The target was tRNA 2-thiouridine synthesizing protein A from Thiomicrospira.

Target sequence: MPPDQPHTLDLRGLKCPMPVIKTQQAARQLNHDCIMEVWVTDPAAERDLASWCRINKHQLLSVSPHDADKPQTSPQSWKIQLKLRQNNPTQHG

Starting nanobody, numbered sequentially rather than by an antibody scheme: QVQLVESGGALVQPGGSLRLSCAASGFTVSENSMRWYRQAPGKEREWVAGMTAFEGVPSYEDSVKGRFTISRDDARNTVYLQMNSLKPEDTAVYYCNVYLREQYWGQGTQVTVSS

Computed backbone of the complex, before any changes:
Amino acid sequence: MPPDQPHTLDLRGLKCPMPVIKTQQAARQLNHDCIMEVWVTDPAAERDLASWCRINKHQLLSVSPHDADKPQTSPQSWKIQLKLRQNNPTQHG
Amino acid sequence: QVQLVESGGALVQPGGSLRLSCAASGFTVSENSMRWYRQAPGKEREWVAGMTAFEGVPSYEDSVKGRFTISRDDARNTVYLQMNSLKPEDTAVYYCNVYLREQYWGQGTQVTVSS
């Protein structure tokens, strides 16, 4: 069986508040704990996602530069890994 | 007013250790993503390490992973970079960085690793 893959969300080019909104929308479609990897370029996005994780009791796992933008990046691209902690399986309402 | 003041840079021999400090004022370190960059002569400024807002999760550039440790002291509003097993290629000016409504940088602190 293939290993579990993180759910990847490409939000590069989006400005505050769109990266958080899109991340929240994607998280609502997932019914279980999982890892989500989010790609962003807005310099405010990491702090916003960190706050969103804190409020929703998710876990921010890592933040690192996106490899494709490495040596002369402007704007800087970032990979952000989150652990979603889904504590309400009411999925179907 | 936002200020970042780096200190602790020095001349050290290969294999040595240094701890850099970044004293911050005008904002709360623990509520923001704090980053270290470095710039070697003739090269672009490059990211070295970062620490996330709130939980303070560290991340590192591959070449320093296992040798450098970012940390913070929330009571002193200060970020640190502990650098162990220093190599000549770590020679650079090290900068502390935060984004609030724009990018802010300290003045830099020189680290030189040489025999």

All structures and outcomes here were computed, and none was measured in an experiment.

## Round 1: V57T

The binder's Val57, in CDR2, lightly touched target Leu60 and Leu61. With V57T, predicted binding was far weaker, and the starting design remained the parent sequence. The complex could not be modelled reliably. Threonine is about the size of valine, so the likely problem was a polar hydroxyl beside two leucines.

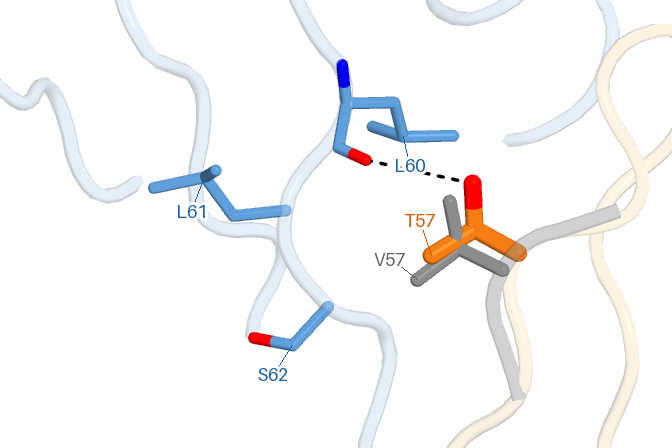
V57T, with the old side chain in gray, the new one in orange, and target Leu60, Leu61 and Ser62 in blue. Throughout, dashed lines are the polar contacts of just the one model drawn; a bond that most other predictions lack is treated as absent in the text.

## Round 2: Y99R

Y99R replaced a CDR3 tyrosine that lay against target Pro43 and Ala44. The variant was far inferior by the score and had no dependable placement. A flexible, charged arginine probably covered this small nonpolar patch less well than a flat ring.

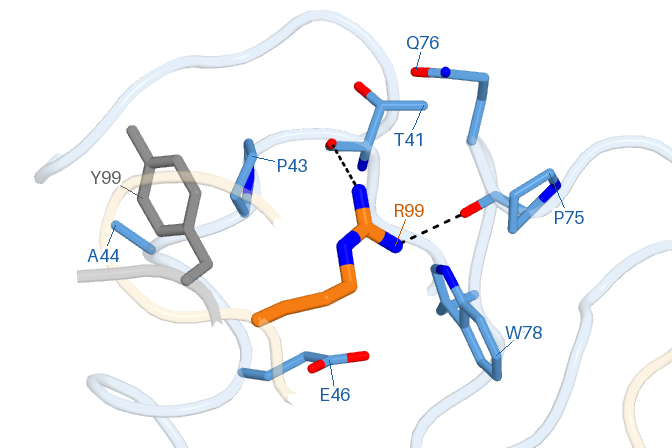
Y99R near target Pro43, Ala44, Glu46 and Trp78.

## Round 3: R35N

In CDR1, Arg35 formed a salt bridge with target Glu46 and rested against target Trp78. R35N was expected to give a much weaker binder. Its binding mode was uncertain, but a short, neutral asparagine could presumably replace neither the charge nor the reach of arginine.

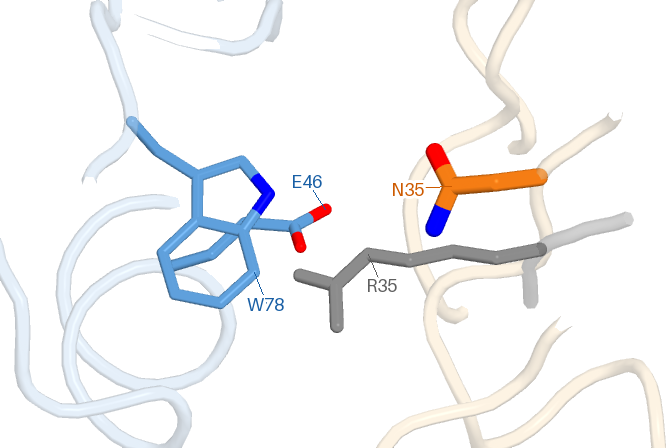
R35N with target Glu46 and Trp78.

## Round 4: S33G/R35A/A53K

Ser33 in CDR1 was hydrogen-bonded to target Glu46, the salt-bridge partner of binder Arg35, while Ala53 in CDR2 grazed target Glu46, Arg47 and Ala50. Predicted binding was far weaker after S33G/R35A/A53K, and no credible complex emerged. Removing two partners of Glu46 was a plausible cause, though the mutations' effects could not be separated.

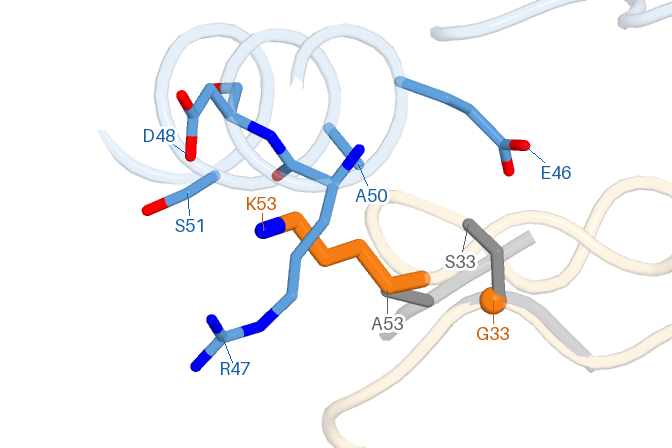
A53K and S33G laid onto the earlier design's pose, near target Glu46, Arg47 and Ala50.

## Round 5: T52R

Thr52 in CDR2 sat against target Leu60 and Val63. T52R proved far inferior by the score, leaving the binder's placement unresolved. A long, charged side chain probably did not fit this close, nonpolar space.

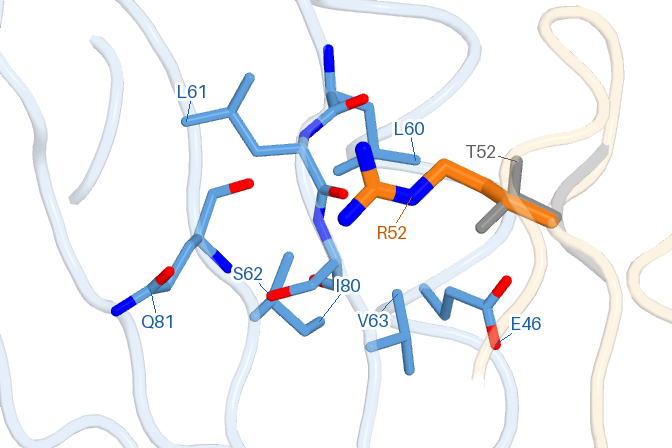
T52R laid onto the earlier design's pose, near target Glu46, Leu60 and Val63.

## Round 6: Q103N

Q103N shortened a CDR3 glutamine that just reached target Pro43. The variant was superior by the score and became the parent sequence. Asn103 made no consistent target contact, and binder Thr52 lost its packing against target Val63, so the contacts did not explain the gain.

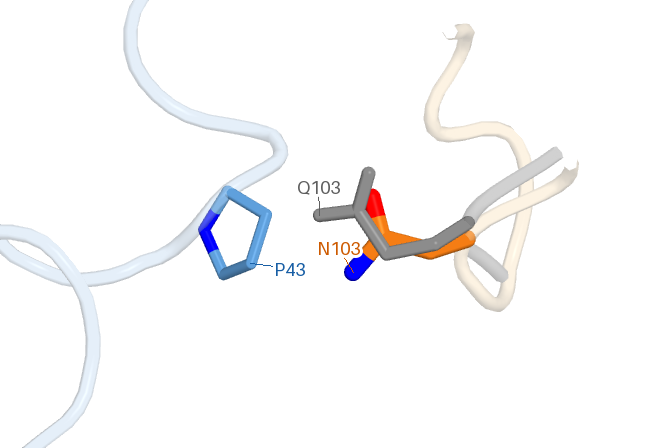
Q103N with target Pro43.

## Round 7: N32D/S33H/T52L

In CDR1, Asn32 and Ser33 were hydrogen-bonded to target Arg47 and Glu46 respectively, and in CDR2 Thr52 contacted target Leu60. N32D/S33H/T52L was expected to be a far weaker binder than the parent sequence. No trustworthy arrangement was found. Added bulk at binder positions 33 and 52 may have crowded the interface, but no single mutation could be blamed.

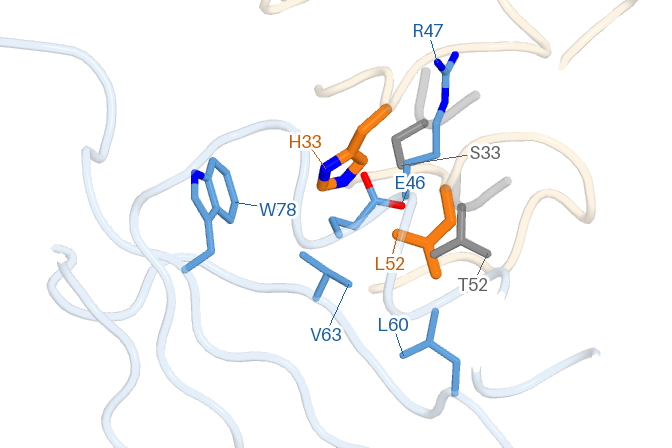
S33H and T52L near target Glu46, Arg47, Leu60 and Val63.

## Round 8: T52Y

T52Y put an aromatic ring where the binder's threonine met target Leu60. Predicted binding became much weaker, with no reliable complex to inspect. Since neutral tyrosine fared poorly, as arginine had, size seemed the likelier obstacle than charge.

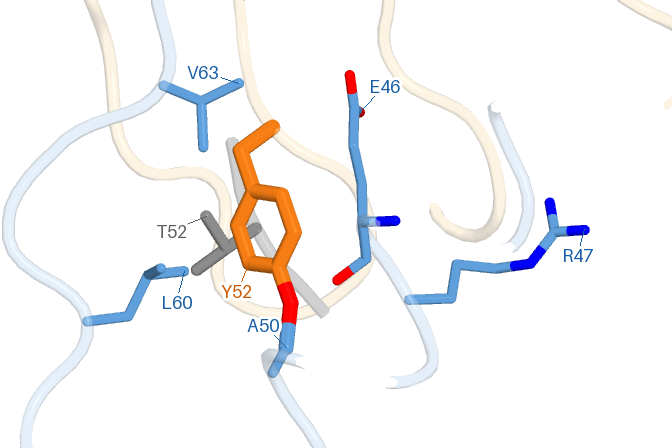
T52Y near target Glu46, Leu60 and Val63.

## Round 9: T52S/A53P/F54L

Along CDR2, Thr52 contacted target Leu60, Ala53 brushed target Arg47 and Ala50, and Phe54 lay on the target helix at Ala50, Ser51 and Arg54. Predicted binding was stronger with T52S/A53P/F54L, and all three mutations joined Q103N in the parent sequence.

Ser52 and Leu54 kept their predecessors' partners, while Pro53 fitted against target Glu46, Arg47 and Ala50. Binder Val57 settled onto target Leu60, although binder Ser33 lost its packing against target Glu46. The loop may have seated more snugly, but the credit could not be assigned to one mutation.

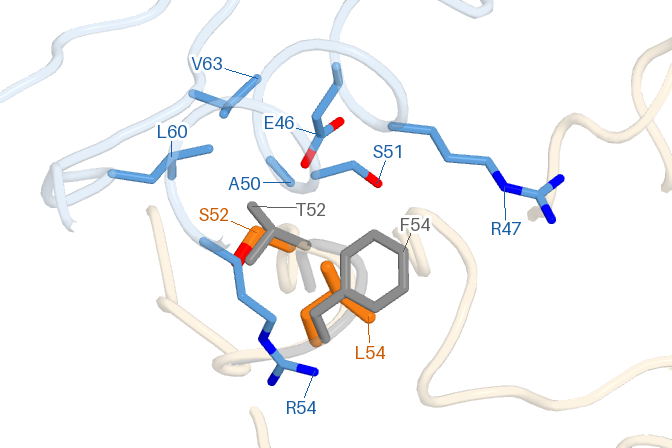
F54L and T52S near target Ala50, Ser51, Arg54 and Leu60.

## Round 10: V57K

Binder Val57 now nestled against target Leu60 and Leu61. By the score, V57K was far inferior, and its contacts could not be established. Together with V57T, this suggested that the leucine pair needed a nonpolar partner.

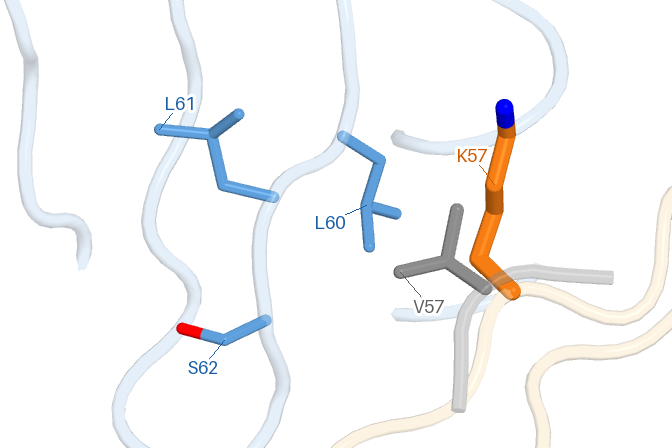
V57K with target Leu60, Leu61 and Ser62.

## Round 11: S52R

S52R replaced the CDR2 serine that adjoined target Leu60. The result was expected to be a much weaker binder and could not be placed with confidence. The altered loop apparently still had no room for arginine.

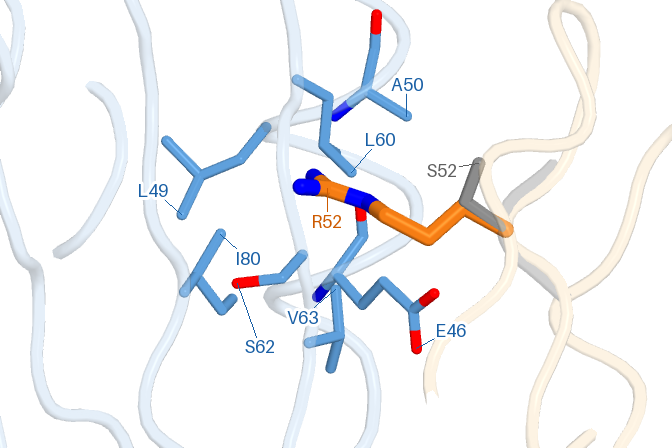
S52R laid onto the earlier design's pose, near target Glu46, Leu60 and Val63.

## Round 12: S59G

Ser59 in CDR2 formed a hydrogen bond to the backbone of Val63, in a target strand. S59G made predicted binding far weaker. Gly59 only skimmed Val63, the binder shifted, and its Ser52 lost close contact with target Leu60. The hydrogen bond had probably held the loop in register, and glycine's flexibility may have added to the loss.

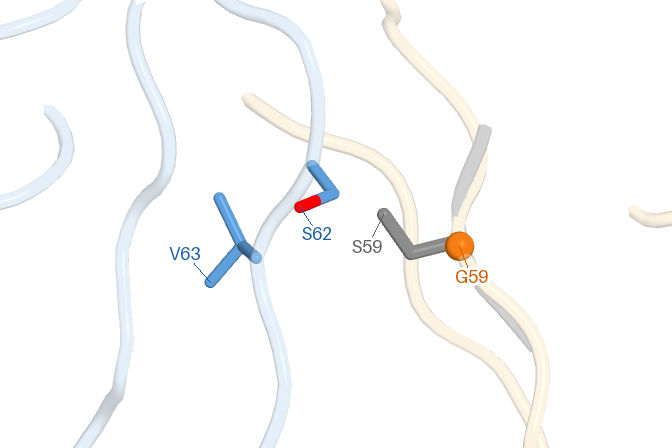
S59G with target Ser62 and Val63.

## Round 13: P53V

Pro53 in CDR2 rested against target Glu46, Arg47 and Ala50. P53V was expected to yield a stronger binder and was carried into the parent sequence. Val53 stayed against Glu46 and Arg47 and gained a backbone hydrogen bond to Glu46, although its fit to Ala50 loosened, as did that of binder Ser52 to target Leu60. Unlike proline, valine has a backbone NH to donate, which likely accounted for the gain.

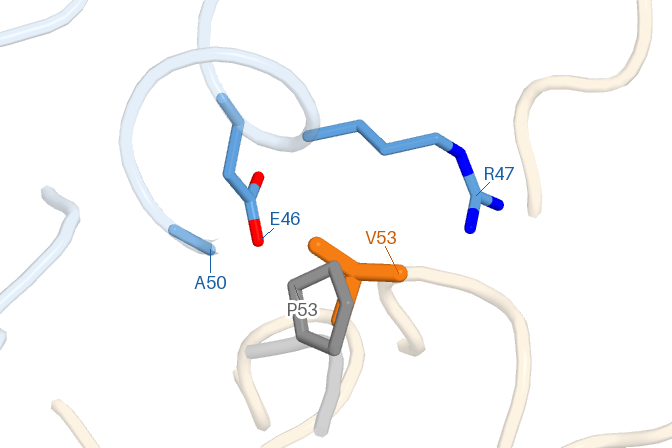
P53V with target Glu46, Arg47 and Ala50.

## Round 14: S52L

Binder Ser52 now made only glancing contact with target Glu46, Leu60 and Val63. S52L was far inferior by the score, with no convincing binding mode. Leucine should suit nonpolar neighbours chemically, so this again pointed to a size limit.

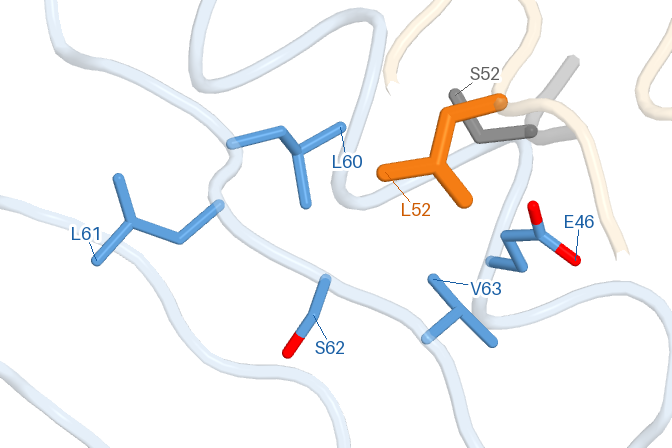
S52L near target Glu46, Leu60 and Val63.

## Round 15: L54K

Leu54 in CDR2 leaned on target Ala50 and Arg54. Predicted binding was weaker with L54K, and the mutation was dropped. Lys54 kept only a faint contact with Arg54, probably because it covered the helix less well and brought two positive charges together.

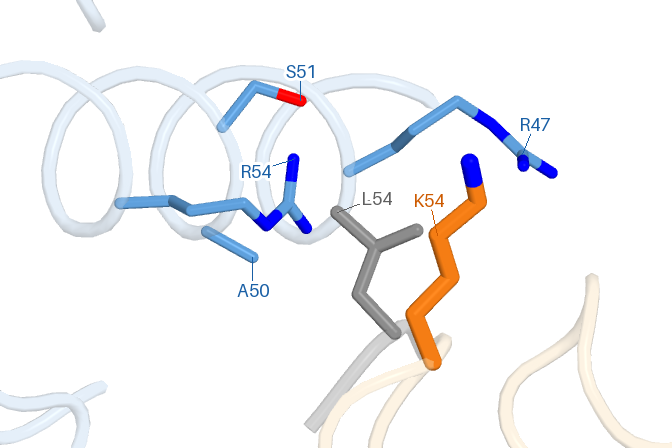
L54K near target Ala50, Ser51 and Arg54.

## Round 16: P58A

Pro58 in CDR2 made marginal contact with target Leu61. P58A left predicted binding essentially unchanged, and the parent sequence was retained. Ala58 had no persistent target contact, suggesting that this side chain contributed little to the interface.

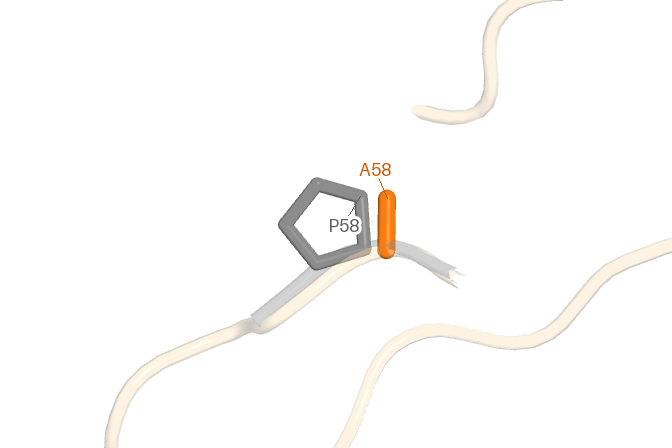
P58A, with no target residue close enough to be drawn.

## Resulting design and target preferences

The best design carried T52S/A53V/F54L/Q103N. It was expected to be a far stronger binder than the starting nanobody, though its modelled interface was only moderately confident.

Final sequence: QVQLVESGGALVQPGGSLRLSCAASGFTVSENSMRWYRQAPGKEREWVAGMSVLEGVPSYEDSVKGRFTISRDDARNTVYLQMNSLKPEDTAVYYCNVYLRENYWGQGTQVTVSS

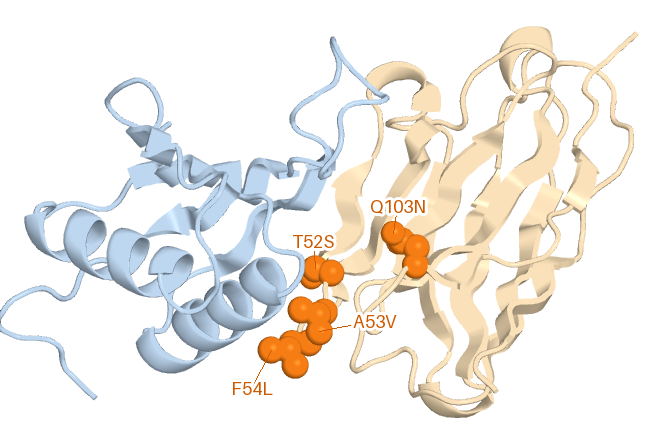
The whole final complex, with the target in pale blue, the binder in pale orange, and side chains that differ from the start as orange spheres.

The predictions favored a binder that surrounded target Glu46 with a salt bridge from Arg35, a hydrogen bond from Ser33 and a backbone hydrogen bond from Val53. In CDR2 they favored a small residue at 52, valine over proline at 53, a nonpolar side chain at 54 against the target helix, valine at 57 against target Leu60 and Leu61, and serine at 59 for the backbone of target Val63. In CDR3 they preferred tyrosine to arginine at 99, beside target Pro43, and asparagine to glutamine at 103, for unclear reasons.

The final model also included contacts from binder positions that were never mutated. Glu31 made a backbone hydrogen bond to target Arg47, and Glu55 formed a salt bridge with target Arg54. In the framework, Glu44 met target Gln72, and Trp47 lay against target Ser64, Pro65 and Trp78.

The predictions argued against bulk at binder position 52, polar or charged residues at 57, positive charge at 54 or 99, and removing the side chains of Arg35 or Ser59.